The target is a transcriptional regulator from Collinsella, or possibly one domain of it. The site combines a helical surface, where hydrophobic side chains lie among charged ones, with a short loop and an acidic C-terminal tail.

Target sequence: MAFTETLKAVMDAKNLRSVDITSDEITAPYLSRLLKGKVKEPTWQKALVIINSLDMTVDEFCDLEAKLNAKHDSTTQDKEE

Starting antibody Fv: VH: QVQLQESGPGLVAPSQSLSITCTVSGFSVTSNFLNWVRQPPGKGLEWLGMIIKKRFKFYNSALKSRLSISKDNSKSQVFLKMNSLHTDDTARYYCAREKSSPLLYWGQGTTVTVSS VL: DIVLTQSPASLSASVGETVTITCRASGNIGDYLAWYQQKQGKSPQLLVYYTDKLADGVPSRFSGSGSGTQYSLKINSLQPDDFGSYYCQHSYILYTFGGGTKLEIK

Structure prediction before any mutation:
Amino acid sequence: MAFTETLKAVMDAKNLRSVDITSDEITAPYLSRLLKGKVKEPTWQKALVIINSLDMTVDEFCDLEAKLNAKHDSTTQDKEE
Amino acid sequence: QVQLQESGPGLVAPSQSLSITCTVSGFSVTSNFLNWVRQPPGKGLEWLGMIIKKRFKFYNSALKSRLSISKDNSKSQVFLKMNSLHTDDTARYYCAREKSSPLLYWGQGTTVTVSS
Amino acid sequence: DIVLTQSPASLSASVGETVTITCRASGNIGDYLAWYQQKQGKSPQLLVYYTDKLADGVPSRFSGSGSGTQYSLKINSLQPDDFGSYYCQHSYILYTFGGGTKLEIK
Repeated sequence: MAFTETLKAVMDAKNLRSVDITSDEITAPYLSRLLKGKVKEPTWQKALVIINSLDMTVDEFCDLEAKLNAKHDSTTQDKEE
Repeated sequence: QVQLQESGPGLVAPSQSLSITCTVSGFSVTSNFLNWVRQPPGKGLEWLGMIIKKRFKFYNSALKSRLSISKDNSKSQVFLKMNSLHTDDTARYYCAREKSSPLLYWGQGTTVTVSS
Repeated sequence: DIVLTQSPASLSASVGETVTITCRASGNIGDYLAWYQQKQGKSPQLLVYYTDKLADGVPSRFSGSGSGTQYSLKINSLQPDDFGSYYCQHSYILYTFGGGTKLEIK
């Protein structure tokens, strides 16, 4: 649940609560199910609304998601020259 | 080759503001997480914060009210600003880069002394 | 906020010995733990990340281990170049360093 893990991490680090994320598009019941892992992935439209509510761009969220999931990567160093 | 170089004011009076610049080469500031770390003389490392890509930031919780991190992509520079300086803010300040592994590349650091 | 407690704060050892430095976290850090070496007057250098992954160029005599709240860095067959300070770091979102361990030649 890479999206949900990243969302939780940002909420925790920024002291955000569910009320800071919910809207007409992202209802409290929906967000509760997402955070509990009862929704596998949000739809693209819901993901964009959630990411915007964090004051992040999609690219920033995706880079953070990739960072948080990289701990099992065997690469020990950046491959840039 | 990847390089980071910090430049700062050297000596600053208490209650004033600190501004430090990290100039980078060998990589794009838009494809990396840029971090600030400080080390008071004879003491350990303290993480200050990071900036992701364009503008998204995380700060050390104890210091966040005094810190601001920003960048200028056209100049390949990242900036640290700290307000309301105390003598306890005397330290060597480092910028550091991560991408796939935490804080792999470090600048040499710049010493800032806060003294009246 | 996570607090990292390193022990010992300082350690004396001879070339050829094996040493272990520990890092205890105030809460579960999910293996997001790195180790750095810092020699006098130099910038820190990454040794280990994600608990047990060696950074490129780090000798295999360094190894990291642990889980949950307890982590260790082990250095086998100490070399003269290994003396200096060692720091653990929680490397998730809000980063935190341990207080450091100074490794001195006996």

All structures and shifts in binding described here come from computation, and none was checked by experiment. Numbering runs sequentially along each chain. Antibody residues are marked VH or VL, and unmarked residues belong to the target.

At the start, CDR-H2 covers Lys14, Met56, Glu60 and Leu64, CDR-H3 reaches Lys67 and the tail, and the VL loops meet Ala9, Ala13, Leu68 and Lys71. Each round modifies the current lead, the best design so far.

Round 1 makes VH K57T in CDR-H2, and predicted binding is stronger. Both residues hydrogen-bond to Lys14 through their backbone, so the contacts do not explain the gain, though removing a positive charge near that lysine may help. The variant becomes the current lead.

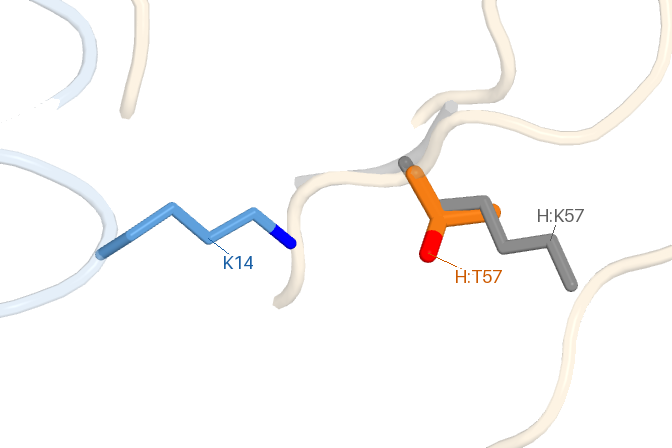
VH K57T beside Lys14, with the old side chain gray, the new one orange and target residues blue. These views use one predicted model apiece and draw its polar contacts as dashes; the text goes by what most predictions agree on, which may be fewer bonds.

Round 2 tries VH F27M in CDR-H1, leaving predicted binding about the same. Phenylalanine has no consistent contact here, and methionine only grazes Glu81. Elsewhere, VH Arg55 gains a hydrogen bond to the Asp55 backbone while VH Ser100 loses its bonding to Asp78. The current lead stays.

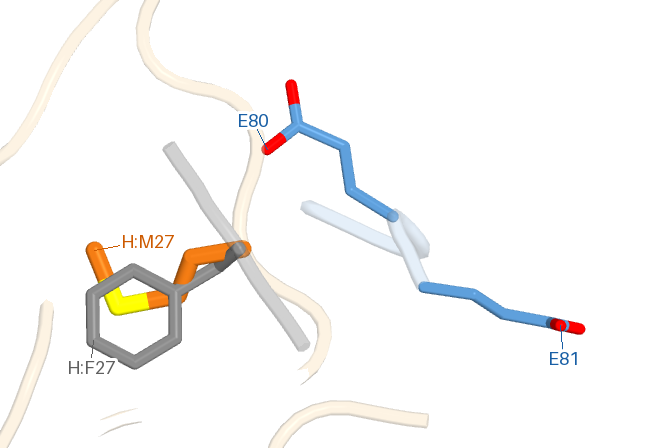
VH F27M with Glu80 and Glu81.

With VL S91E in CDR-L3, round 3 weakens predicted binding. Like serine, glutamate merely brushes Lys67, and the VH Ser100 side chain loses its hydrogen bond to Asp78. A charge that finds no salt bridge may be costly to accommodate. The change is dropped.

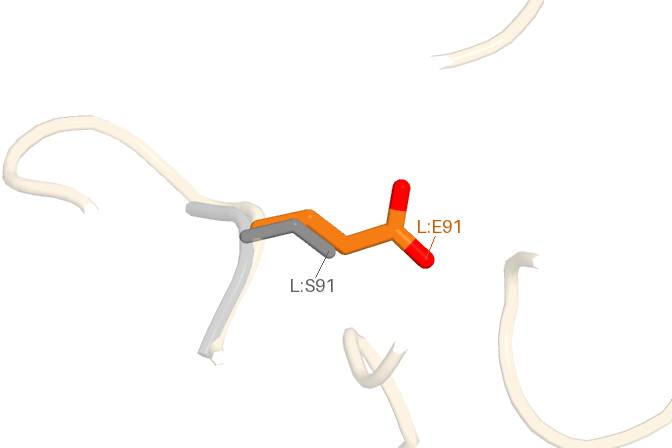
VL S91E, with no target residue near enough to show.

Round 4, VH S31A in CDR-H1, makes little difference to predicted binding and is not kept. Removing the hydroxyl removes a hydrogen bond to Glu81, which suggests that this bond to the tail's tip contributes little.

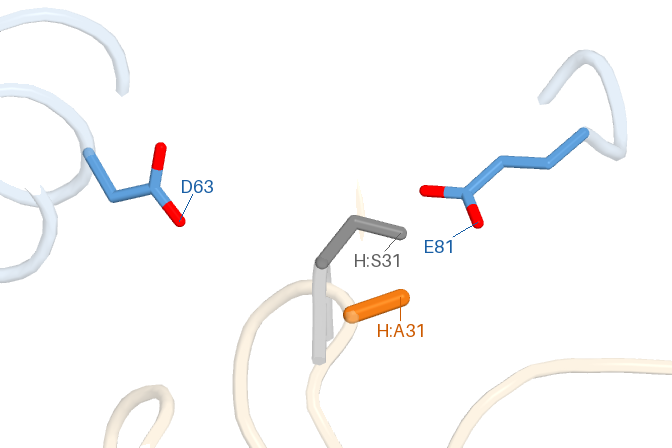
VH S31A with Asp63 and Glu81.

In round 5, VH F56W in CDR-H2 makes predicted binding much weaker. Phenylalanine nestles against Lys14, Asp55, Met56 and Glu60. Tryptophan also reaches Val10 and Leu54 and bonds to the Asp55 backbone, but the backbone hydrogen bonds from VH positions 55 and 56 to Glu60 disappear. The larger ring probably displaces the loop despite touching more of the target. Phenylalanine stays.

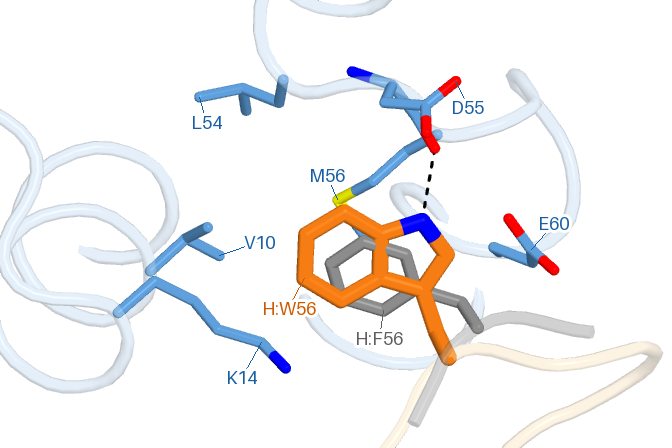
VH F56W among Val10, Lys14, Leu54, Asp55, Met56 and Glu60.

Round 6 combines VH I52F with VL K53D/Y92G, and predicted binding is far weaker. In CDR-H2, VH Phe52 retains the packing against Glu60 and Leu64. In CDR-L2, VL Asp53 gives up faint contacts with Lys71, Asp73 and Ser74. In CDR-L3, VL Gly92 keeps a backbone bond to Lys67 but has no ring to cover Ala9 and Leu68. That loss is a plausible cause, though this round cannot separate the changes. All are discarded.

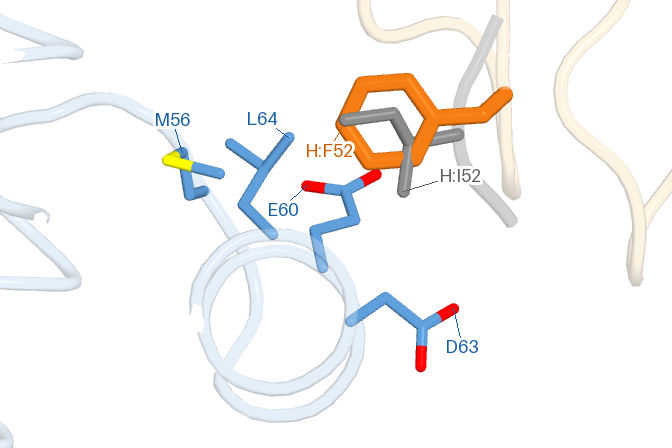
VH I52F with Met56, Glu60, Asp63 and Leu64.

Round 7 combines VH K53G/S101I with VL S91N, and predicted binding is stronger. Glycine in CDR-H2 gives up lysine's packing and its salt bridge to Asp63. In CDR-H3, VH Ile101 trades a hydrogen bond to Asp78 for packing against Thr76 and Gln77, while VL Asn91 gains a backbone bond to Lys67. A more pliable loop or better coverage of the tail could be responsible, but no single change can be credited. All three enter the current lead.

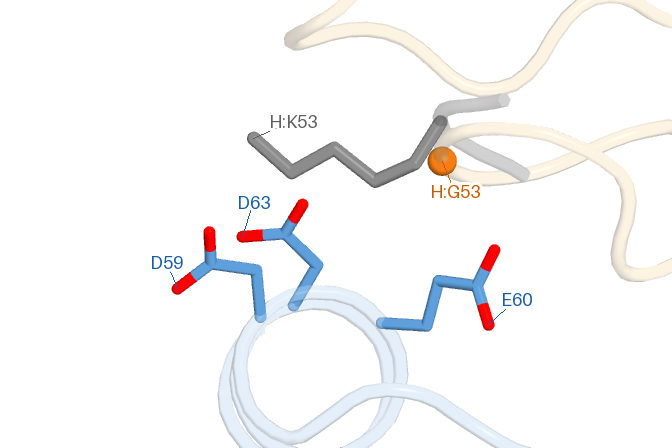
VH K53G with Asp59, Glu60 and Asp63.

After VH K99H in CDR-H3, round 8 shows essentially unchanged predicted binding. A salt bridge to Glu81 gives way to a hydrogen bond to Asp78, apparently an even exchange along the acidic tail. Lysine is retained.

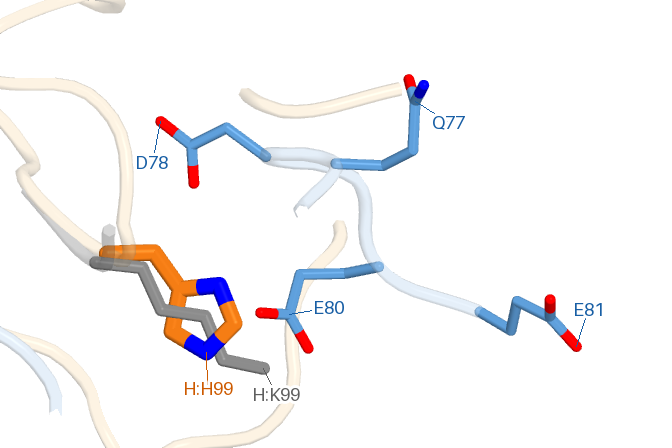
VH K99H with Gln77, Asp78, Glu80 and Glu81.

Round 9 introduces VL Y50Q/Y92D/L94Y, giving much weaker predicted binding. VL Gln50 in CDR-L2 replaces packing against Ala70 and Lys71 with a bond to the Ala70 backbone. VL Asp92 loses contact with Ala9 and Leu68, while VL Tyr94 adds hydrogen bonds to Asp12 and Ala13. The antibody also shifts, breaking CDR-H2 backbone bonds to Glu60 and Lys14. New polar contacts seem a poor substitute for aromatic packing, although the individual effects are unresolved. The set is rejected.

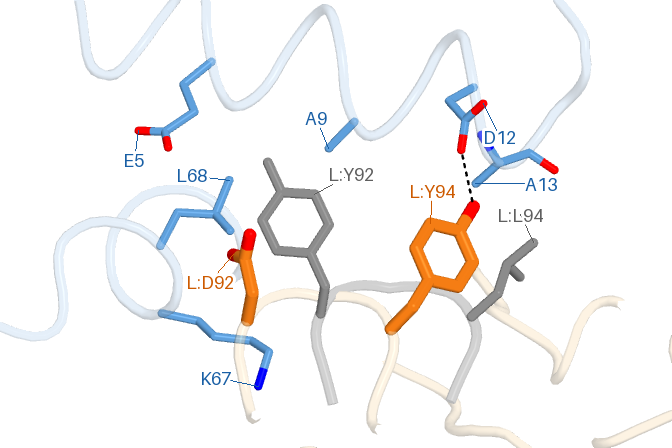
VL Y92D/L94Y with Glu5, Ala9, Asp12, Ala13, Lys67 and Leu68.

Round 10 brings VH T30N/F56D/S100Q, and predicted binding is far weaker. VH Asn30 in CDR-H1 just reaches Asp63, and VH Gln100 in CDR-H3 contacts Ala70 and Asp78 more closely than serine does. VH Asp56 forms a salt bridge with Lys14, but loses the ring's contact with Val10 and Asp55 and puts negative charge beside Glu60. Repulsion and lost packing are likely contributors, though not isolated here. None of the changes is kept.

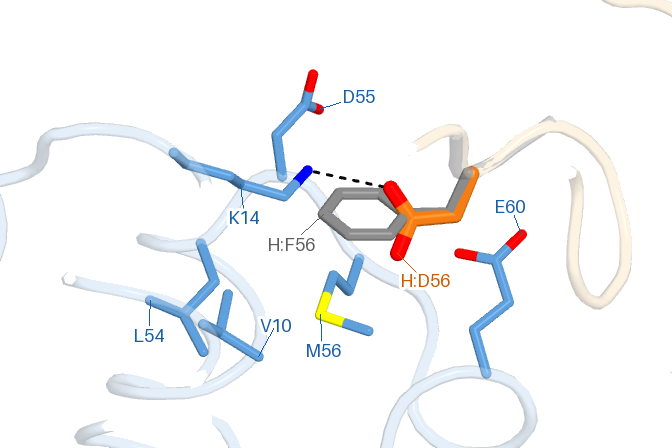
VH F56D among Val10, Lys14, Leu54, Asp55, Met56 and Glu60.

Round 11 takes VH I52F alone, which strengthens predicted binding. In the current lead, isoleucine only skims Met56, Glu60 and Leu64. Phenylalanine rests against all three, apparently filling spare room, and VH Lys54 gains contact with Thr57. The change is carried forward despite some lost contacts with Val10 and Lys67. This points to the VL changes as the problem in round 6, although the surrounding sequence now differs.

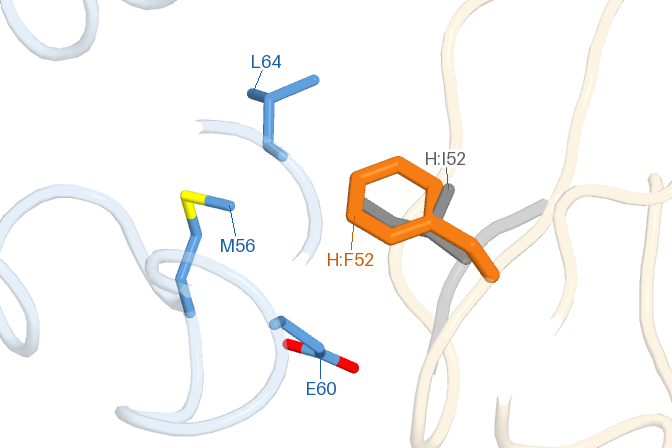
VH I52F with Met56, Glu60 and Leu64.

In round 12, VL Y95G in CDR-L3 leaves predicted binding roughly level and is not adopted. Tyrosine's hydrogen bond to Lys67 vanishes, perhaps cheaply because VH Glu98 still pairs with that lysine.

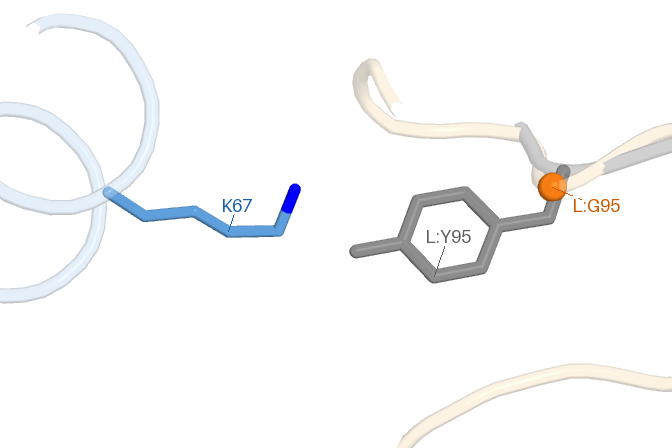
VL Y95G beside Lys67.

Round 13 repeats VH K99H on the updated lead, with no clear shift in predicted binding. Histidine lies against Gln77 and Asp78 and bonds to the latter, seemingly offsetting the lost Glu81 salt bridge. Lysine again stays.

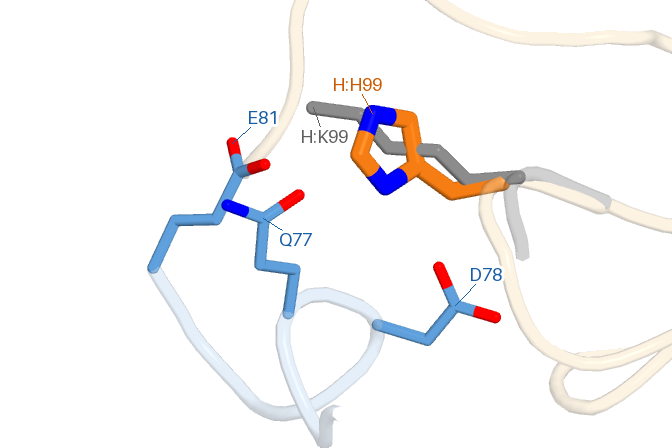
VH K99H with Gln77, Asp78 and Glu81.

With VH F58E in CDR-H2, round 14 yields much weaker predicted binding. Phenylalanine spans Ala13, Lys14 and Leu64. Glutamate keeps Ala13 and forms a salt bridge with Lys14 but abandons Leu64, and the neighboring VH Phe52 and VH Phe56 lose some packing too. The ring, which is retained, likely supports an aromatic cluster in a way that a charge pair cannot.

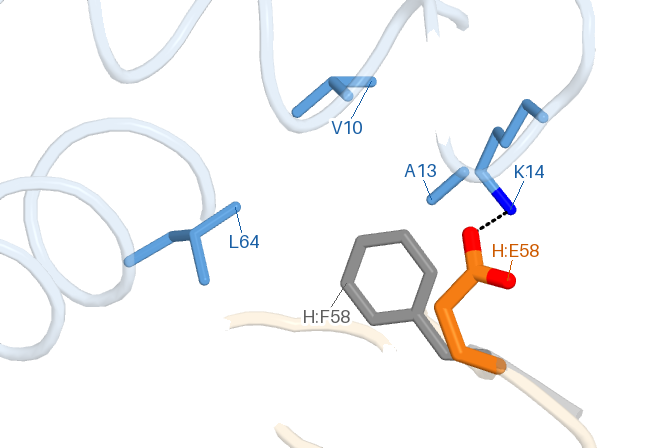
VH F58E with Val10, Ala13, Lys14 and Leu64.

Round 15 makes VH F52Y, and predicted binding weakens sharply. Tyrosine hydrogen-bonds to Asp63 and still touches Glu60, but leaves Met56 and Leu64. Satisfying the added hydroxyl appears to draw the ring off its hydrophobic seat. The current lead keeps phenylalanine.

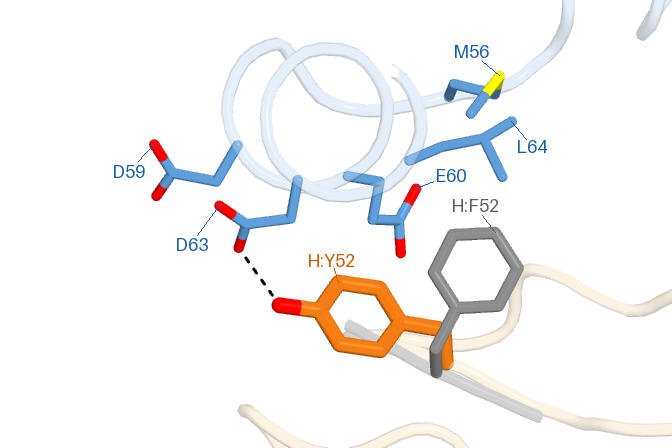
VH F52Y with Met56, Asp59, Glu60, Asp63 and Leu64.

Round 16 tries VH F33Y in CDR-H1, and predicted binding holds about steady. Packing against Asp63 and Leu64 becomes hydrogen bonding to their backbone, while contact with Lys67 persists. This position seems to accommodate a hydroxyl without profiting from it, and the change is not kept.

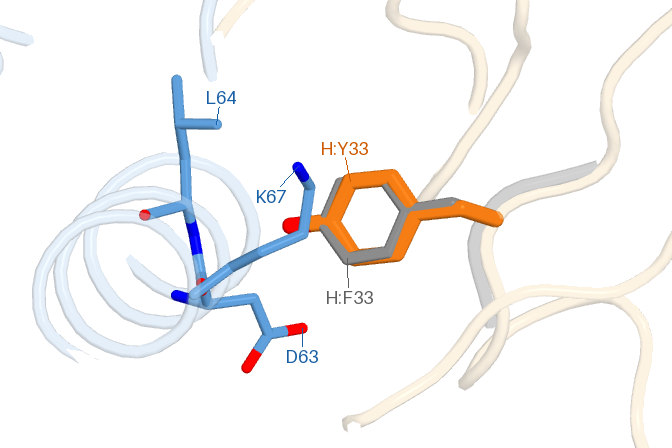
VH F33Y with Asp63, Leu64 and Lys67.

In round 17, VH S100N in CDR-H3 gives similar predicted binding. Asparagine preserves the backbone bond to Asp78 and moves the side-chain bond to the Gln77 backbone, while VH Arg97 loses its bond to Asp78. The tail contacts appear to rearrange without net benefit, so serine remains.

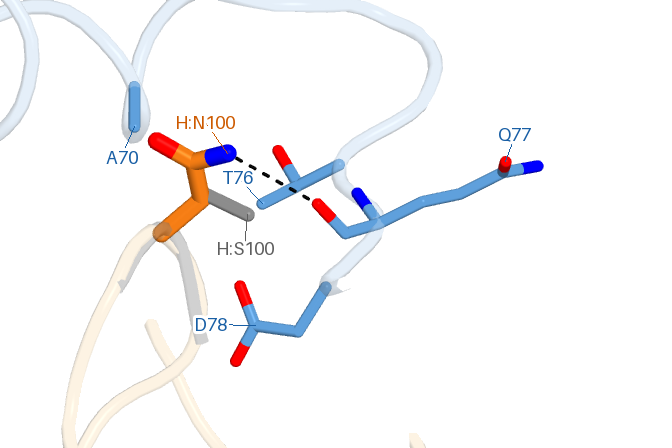
VH S100N with Ala70, Thr76, Gln77 and Asp78.

The best design overall comes from round 11 and carries VH I52F/K53G/K57T/S101I with VL S91N. Its predicted binding is far stronger than the starting antibody's, and its interface is modeled with confidence.

Final sequence: VH: QVQLQESGPGLVAPSQSLSITCTVSGFSVTSNFLNWVRQPPGKGLEWLGMIFGKRFTFYNSALKSRLSISKDNSKSQVFLKMNSLHTDDTARYYCAREKSIPLLYWGQGTTVTVSS VL: DIVLTQSPASLSASVGETVTITCRASGNIGDYLAWYQQKQGKSPQLLVYYTDKLADGVPSRFSGSGSGTQYSLKINSLQPDDFGSYYCQHNYILYTFGGGTKLEIK

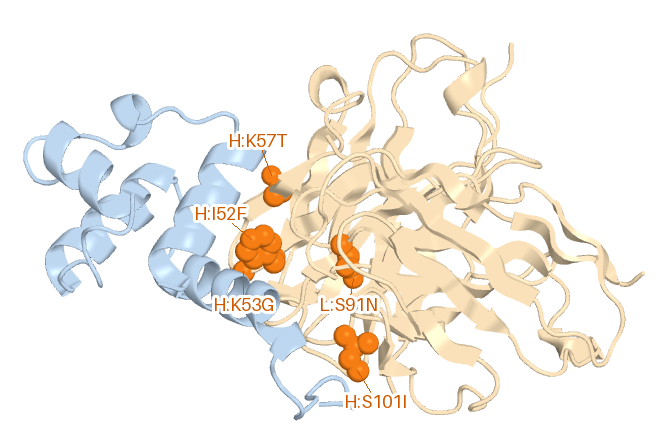
The final complex, with the target pale blue, the antibody pale orange and side chains that differ from the start as orange spheres.

For this target, the predictions favor a closely fitted aromatic core in CDR-H2: VH Phe52 against Met56 and Leu64, VH Phe56 between Lys14 and Glu60, and VH Phe58 across Ala13 and Leu64. Backbone bonds to Glu60 and Lys14 accompany that core, and threonine is preferred to lysine at VH position 57. VL Tyr92 over Ala9 and Leu68 and VL Tyr50 over Ala70 and Lys71 also look worth preserving, as does the trio of VH Gly53, VH Ile101 and VL Asn91, though all of that evidence comes from combined changes.

Polar contacts with the acidic tail appear largely interchangeable, and some around Lys67 are dispensable. The predictions argue against a bigger ring at VH position 56, a ring hydroxyl at VH position 52, glutamate at VL position 91, and replacing the core aromatics with acidic side chains, even when a new salt bridge results.